# Tuning a nanobody against a Bacillus AP2-like integrase N-terminal domain-containing protein

Target, an AP2-like integrase N-terminal domain-containing protein from Bacillus: MKKRTKYDDVYIDDNGVIFYQIECQSEGKRIRKKCKVGSDGKPFLSAFEAHKEVTRLKRELNQRRSNDHL

Starting nanobody, numbered sequentially along the chain: QVQLQESGGGLVQAGGSLRLSCAASGSTSSISAEDWDRQAPGKQRELVATINSKGTTEYADSVKGRFTISRDNAKNTVYLQMNSLKPEDTAVYYCNAEVEQSRYQYISYWGQGTQVTVSS

Predicted starting complex, target first:
């Protein structure tokens, strides 16, 4: 069972792994993207780091409007 | 590249049972977890039950002891057995499949949903 953090879209799983999770549209379909690593491929060291990453991703997805890389 | 089809919804009296099915097709070998979510009118969608690739299950507190999620890997089908149904369980139920797209990155898809209506 995942635990919420104080940051929206950022959670901790039962193994203590921090991840972010967002919902968006891709090719007209509702999807959810979950990621346990940052853009450097490394696990998040804190919920704040995951928060920064998901905030950046939301900005990129909004700019694209197509969500092509999801 | 996974398609989901829910079935098994309907109208049932309080105290009754239903079994929902979610058949997955396409690239199903990459599925890491499956969920059942539900959404009642005027309410937010909520997680009901989840099962991961190892068979570990988790349930919302409101359904524990009444609902059981299971998976038949040979049929690529996930089930939600719903017992002791209450009017509060009335909702559209959605199947969700989480697919590992690359290491540690996942995308989930929902099906169209199936209506469950529990009359008093």
């Amino acid at each position: 069972m995942k635990k919420r953090t104080k940051y929206d879209d950022v959670y901790i799983d039962d193994n203590g792994v921090i991840f972010y999770q967002i919902e968006c549209q891709s090719e007209g379909k509702r999807i959810r993207k979950k990621c346990k690593v940052g853009s450097d491929g490394k696990p998040f060291l804190s919920a704040f780091e995951a928060h920064k990453e998901v905030t950046r991703l939301k900005r990129e997805l909004n700019q694209r409007r197509s969500n092509d890389h999801l | 590249q996974v398609q989901l089809q829910e079935s098994g919804g309907g109208l049932v009296q309080a105290g009754g049972s239903l079994r929902l099915s979610c058949a997955a097709s396409g690239s199903t070998s990459s599925i890491s977890a499956e969920d059942w979510d539900r959404q009642a009118p005027g309410k937010q969608r909520e997680l009901v039950a989840t099962i991961n690739s190892k068979g570990t299950t988790e349930y919302a507190d409101s359904v524990k002891g009444r609902f059981t999620i299971s998976r038949d890997n040979a049929k690529n089908t996930v089930y939600l057995q719903m017992n002791s149904l209450k009017p509060e369980d009335t909702a559209v139920y959605y199947c969700n499949a989480e697919v590992e797209q690359s290491r540690y990155q996942y995308i989930s898809y929902w099906g169209q949903g199936t209506q469950v209506t529990v009359s008093s």

Every structure and outcome here is a computed prediction, and none comes from a binding measurement.

## 1. Arg103→Asn

Hypothetically, would Arg103→Asn make this nanobody worse at binding the target, or better?

Result: Neither, according to the prediction. Position 103 lies in the binder's CDR3 loop, where arginine and asparagine both only graze the target's Val37. With so little contact, the long, charged side chain seems dispensable. The starting design remains the template, the best design so far and the base for the next mutant.

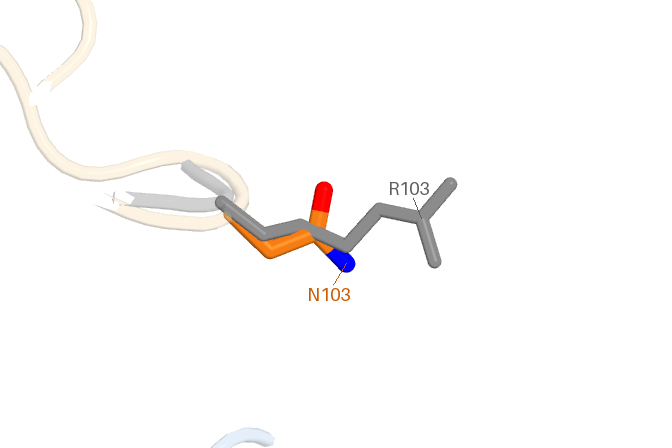
Arg103→Asn, with no target residue near enough to draw; close-ups show the old side chain in gray, the new in orange and target residues in blue. These views use one predicted model apiece and draw its polar contacts as dashes; the text follows the consensus of the predictions, so the two can differ.

## 2. Tyr106→Asn

Should I expect Tyr106→Asn to leave binding intact, or change it?

Result: Expect a large change for the worse. Tyr106, in CDR3, forms a backbone hydrogen bond with the target's Lys34 and packs against both Lys34 and Lys36. With asparagine, the binder has no reliably modelled position on the target. An aromatic ring offers a broad surface for lysine's long carbon chain, which a small amide probably cannot replace. Tyrosine stays.

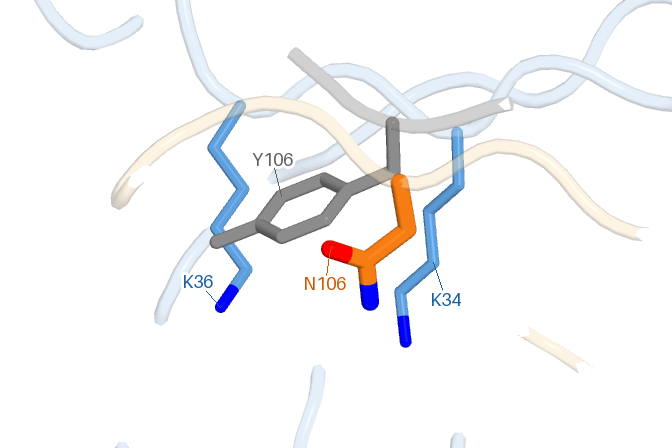
Tyr106→Asn, with the target's Lys34 and Lys36.

## 3. Tyr104→Gly

Would Tyr104→Gly be considered an affinity-maturing change?

Result: Yes, predicted affinity improves. This CDR3 tyrosine rests against the target's Val37 and shares a backbone hydrogen bond with the target's Lys36. Glycine gives up the packing but keeps the bond, which suggests that the backbone is the useful part here. The contacts do not explain why losing the ring helps. This mutant becomes the template.

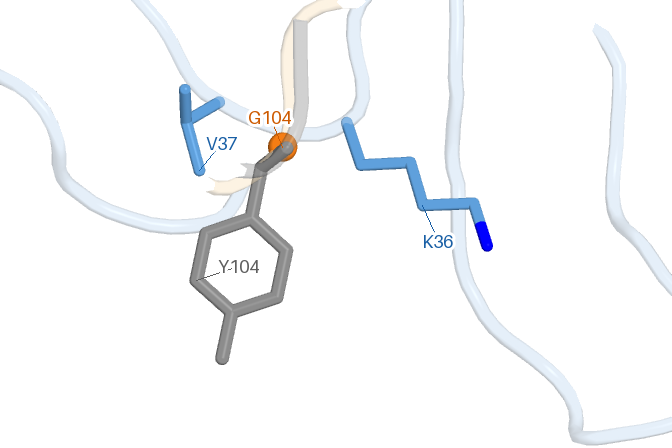
Tyr104→Gly, with the target's Lys36 and Val37.

## 4. Tyr106→Asp

Suppose someone swapped in Tyr106→Asp. Would that be an upgrade for binding?

Result: No, a steep predicted downgrade. A negative charge beside the target's Lys34 and Lys36 sounds attractive, but it costs the ring that packs against them, and no dependable binding pose emerges. Charge is apparently a poor substitute for that surface. The template is unchanged.

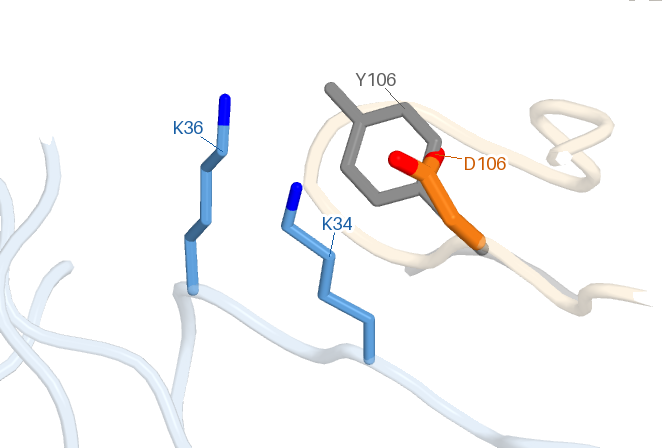
Tyr106→Asp, with the target's Lys34 and Lys36.

## 5. Ser108→Trp

Hypothetically, would Ser108→Trp weaken binding or strengthen it?

Result: Weaken it greatly, in the model. Ser108, in CDR3, makes a backbone hydrogen bond with the target's Arg32, and the tryptophan mutant cannot be placed on the target with confidence. Backbone pairing holds two chains close together, so the bulky indole may simply have no room. The substitution is dropped.

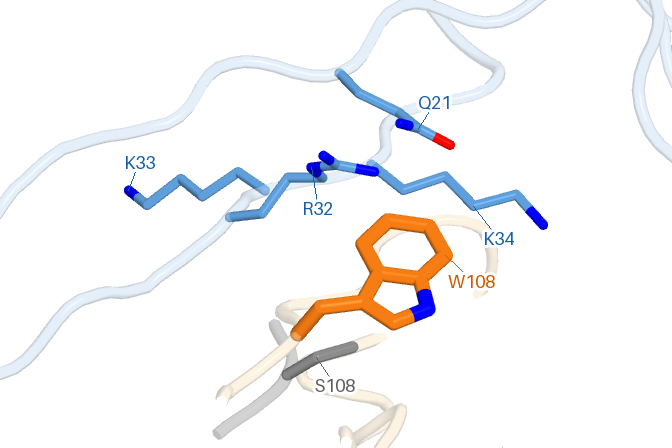
Ser108→Trp, with the target's Gln21, Arg32, Lys33 and Lys34.

## 6. Gly104→Leu

Should I expect Gly104→Leu to alter binding, or leave it as it is?

Result: Expect it to stay about the same. Leucine preserves glycine's backbone bond with the target's Lys36 and adds packing against Lys36 and Val37, to no clear benefit. Since leucine does about as well as glycine, the earlier gain probably owes more to removing tyrosine than to glycine's flexibility. The template keeps Gly104.

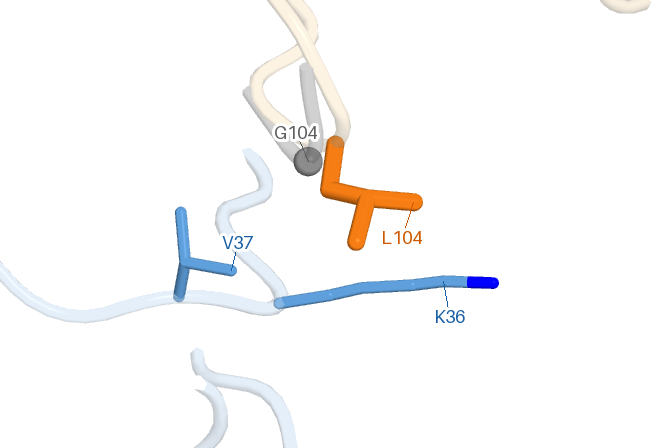
Gly104→Leu, with the target's Lys36 and Val37.

## 7. Asp35→Glu

Would Asp35→Glu count as affinity maturation?

Result: Yes, it matures the predicted affinity. The binder's Asp35, in CDR1, forms a salt bridge with the target's Arg32 in the starting model, but hardly reaches it in the current template. Glutamate makes that salt bridge again. It carries the same charge on a side chain one carbon longer, so extra reach is the likely advantage. The template now carries Tyr104→Gly/Asp35→Glu.

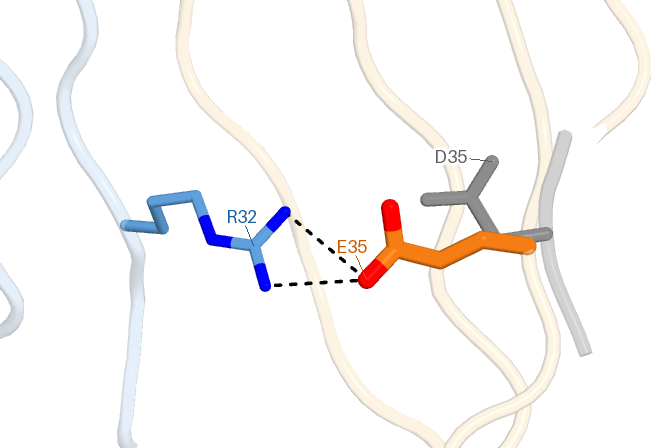
Asp35→Glu, with the target's Arg32.

## 8. Tyr106→Asp

Suppose someone tried Tyr106→Asp with the binder's Glu35 in place. Would that be an upgrade?

Result: No, a predicted downgrade. This time the complex can be modelled, and aspartate keeps the backbone bond with the target's Lys34. It loses tyrosine's packing against Lys34 and Lys36, however, and forms no salt bridge with either. Glu35 may soften the penalty, but the backbone bond does not appear to be enough here. Tyr106 is retained.

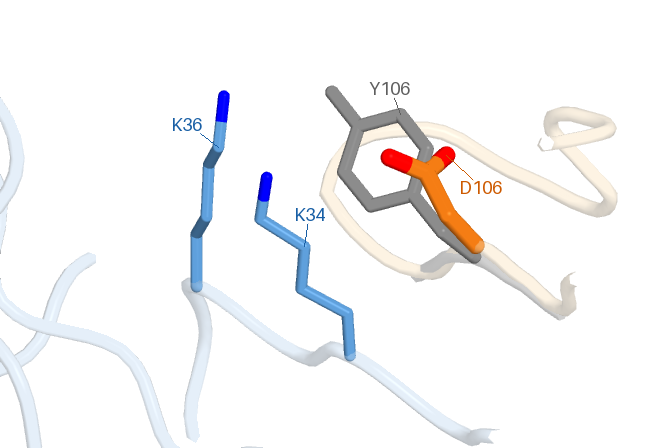
Tyr106→Asp in the Glu35 template, with the target's Lys34 and Lys36.

## 9. Ser108→Gly

Hypothetically, would Ser108→Gly make this a worse binder or a better one?

Result: Better, the prediction says. In this template, serine both packs against the target's Arg32 and bonds with its backbone. Glycine keeps only the backbone bond, while the binder's nearby framework residue Trp110 gains a hydrogen bond to the target's Glu23. Removing the side chain may let this stretch settle more snugly, a reading that also fits the poor showing of tryptophan at 108. Gly108 joins the template.

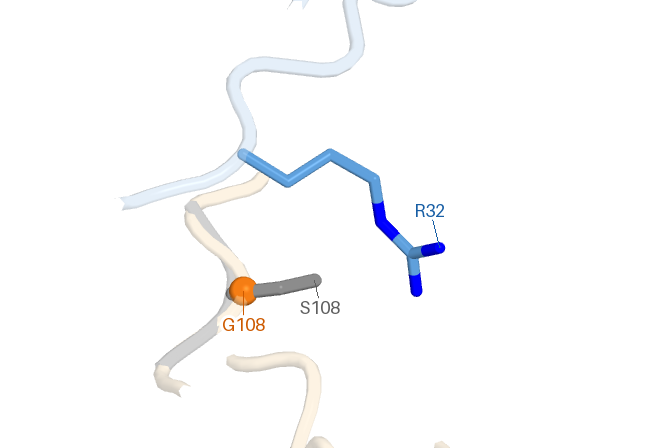
Ser108→Gly, with the target's Arg32.

## 10. Tyr59→Arg

Should I expect Tyr59→Arg to leave binding intact, or shift it?

Result: Leave it intact, as modelled. Tyr59, in CDR2, has no consistent contact with the target, and arginine only brushes the target's Met1. Elsewhere, the binder's Leu47 gains packing against Met1, and its Glu98 gains a salt bridge with the target's Arg32. These additions bring no clear improvement, a reminder that more contacts need not mean a better design. The template stands.

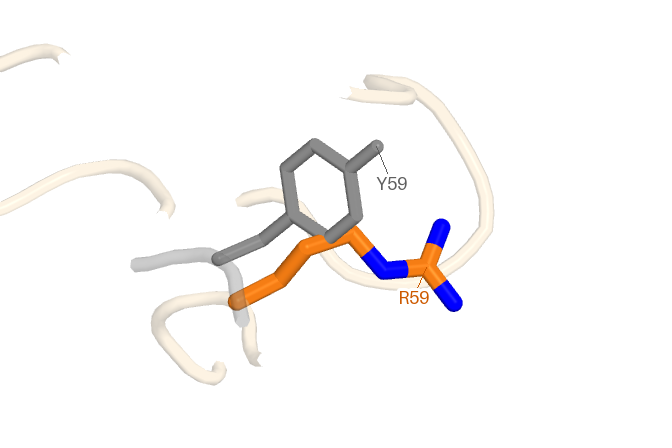
Tyr59→Arg, with no target residue near enough to draw.

## 11. Glu58→Asp

Would Glu58→Asp be considered an affinity-maturing substitution?

Result: No, predicted affinity stays flat. Glu58, in CDR2, packs against the target's Met1 and hydrogen-bonds to its backbone, while lying near the like-charged Asp14 of the target. Aspartate reproduces all of this, and the binder's Leu47 also picks up Met1. Side-chain length seems to matter less here than at binder position 35. Glu58 stays.

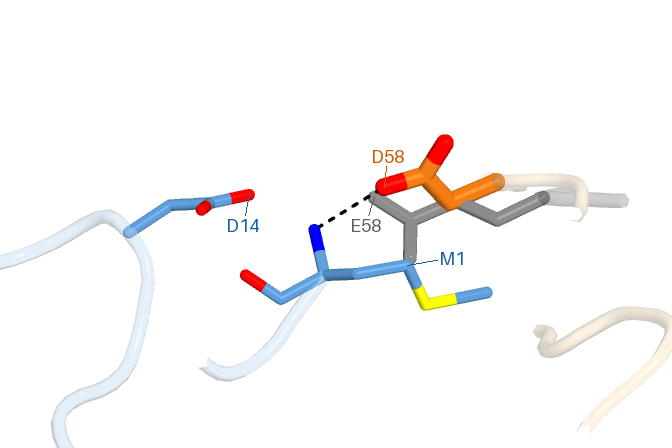
Glu58→Asp, with the target's Met1 and Asp14.

## 12. Tyr106→His

Suppose someone swapped in Tyr106→His. Would binding get an upgrade?

Result: No, the model calls it a downgrade. Histidine holds the backbone bond with the target's Lys34 but loses the packing against Lys34 and Lys36. The binder's Glu58 also stops packing against the target's Met1. Being aromatic is apparently not sufficient, perhaps because histidine's smaller, more polar ring covers too little of the lysines. The template keeps tyrosine.

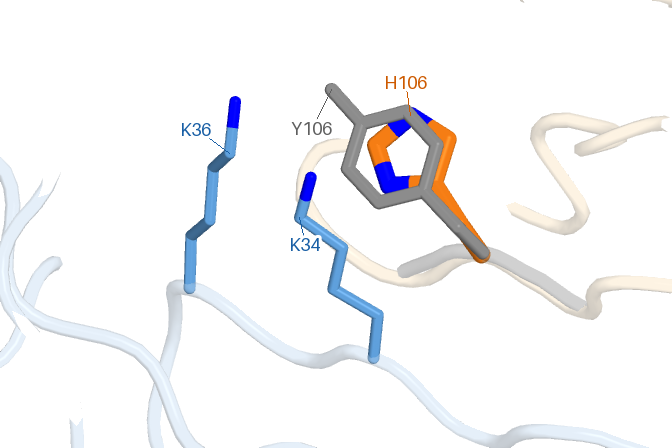
Tyr106→His, with the target's Lys34 and Lys36.

## 13. Glu98→Tyr

Hypothetically, would Glu98→Tyr hurt binding or help it?

Result: It is predicted to hurt badly. Glu98, in CDR3, forms a salt bridge with the target's Lys34. Tyrosine trades that for packing against the target's Arg32 and Lys34 and a hydrogen bond to Arg32.

The effects spread. The binder's Gln44 and Leu47 gain contacts with the target's Arg4 and Met1, respectively, but Glu35 loses its salt bridge with the target's Arg32. The hydrogen bonds from the binder's Glu58 and Trp110 to the target's Met1 and Glu23 also disappear. The likely cost is twofold: a lost charge pair, and a bulky ring that unsettles its neighbors. Glu98 remains.

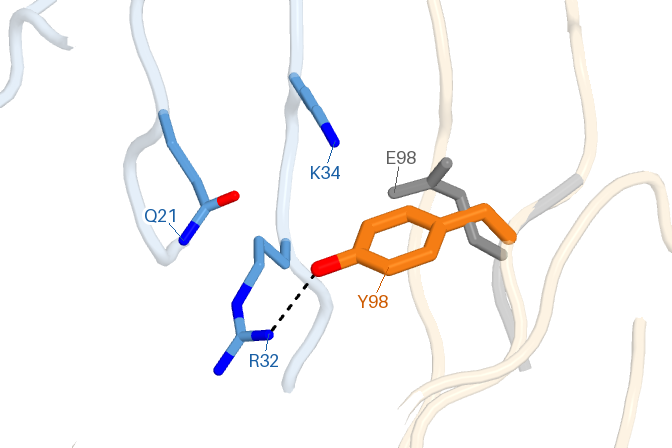
Glu98→Tyr, with the target's Gln21, Arg32 and Lys34.

## 14. Tyr106→Ile

Should I expect binding to hold steady with Tyr106→Ile, or to change?

Result: Expect a change for the worse. Isoleucine keeps the backbone bond and packing with the target's Lys34, but no longer covers Lys36. The binder's Gln105 also loses its packing against the target's Cys35, and new contacts from the binder's Glu98 to the target's Arg32 and Lys34 do not compensate. Of the residues tried at 106, only tyrosine is seen to span both lysines, which may be why it fares best. It stays in the template.

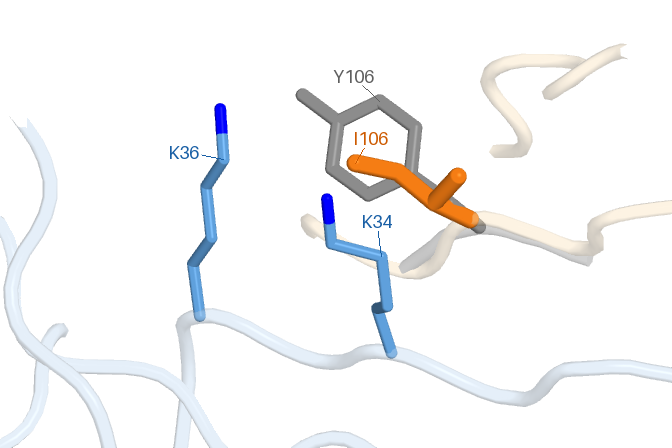
Tyr106→Ile, with the target's Lys34 and Lys36.

## 15. Glu58→Val

Would Glu58→Val qualify as affinity maturation?

Result: No, computed affinity is about level. Valine still packs against the target's Met1. It gives up the hydrogen bond to that residue's backbone, but also removes a negative charge near the target's Asp14. The two effects may cancel, or neither may matter much. The template is unchanged.

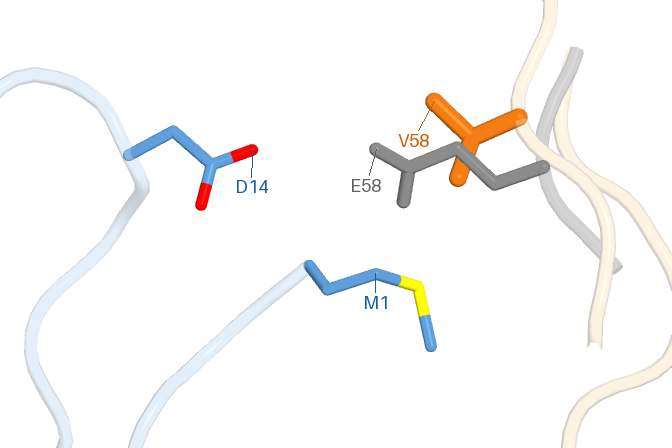
Glu58→Val, with the target's Met1 and Asp14.

## 16. Arg103→Pro

Suppose someone put in Arg103→Pro. Would that upgrade binding?

Result: No, the prediction is more of a wash. Proline, like arginine, makes only glancing contact with the target's Val37. Even its constrained backbone is tolerated, supporting the view that this CDR3 position lies at the fringe of the interface. Arg103 is kept.

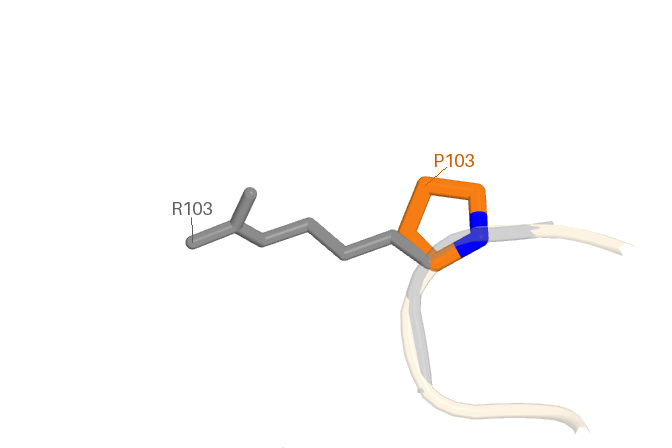
Arg103→Pro, with no target residue near enough to draw.

## What this target wants from a binder

The best design carries Asp35→Glu/Tyr104→Gly/Ser108→Gly. Its interface is modelled with confidence, and it is predicted to bind far better than the starting nanobody.

Final sequence: QVQLQESGGGLVQAGGSLRLSCAASGSTSSISAEEWDRQAPGKQRELVATINSKGTTEYADSVKGRFTISRDNAKNTVYLQMNSLKPEDTAVYYCNAEVEQSRGQYIGYWGQGTQVTVSS

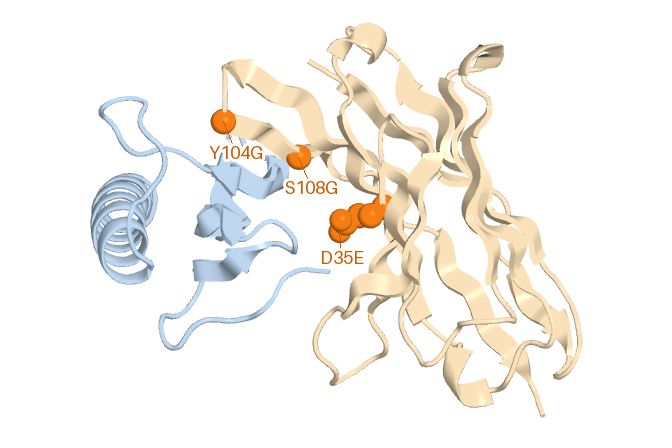
The final complex, with the target in pale blue, the binder in pale orange and the side chains that differ from the start as orange spheres.

The predictions favor a CDR3 that runs alongside a basic strand of the target and into the following loop. Binder positions 108, 106 and 104 make backbone bonds with the target's Arg32, Lys34 and Lys36, respectively. Each has its own preference: glycine at 108, tyrosine's broad ring at 106, and glycine or leucine over tyrosine at 104.

They also favor acidic side chains that reach the strand's positive charges, with the binder's Glu35 meeting the target's Arg32 and its Glu98 meeting Lys34.

Other modelled contacts were never tested by substitution. The binder's Ile107, Tyr109 and Trp110 cluster on the target's Ile31, while its Arg45 and Trp110 engage the target's Glu23. The binder's Asn96 bonds to the target's Arg32, and its Gln105 rests on the target's Cys35.

Binder positions 58, 59 and 103 accept the replacements tried with little predicted effect. The changes to avoid, by these predictions, are a bulky side chain at 108, trading Glu98 for an aromatic ring, and replacing Tyr106 with a smaller residue, even one whose charge complements the target's lysines.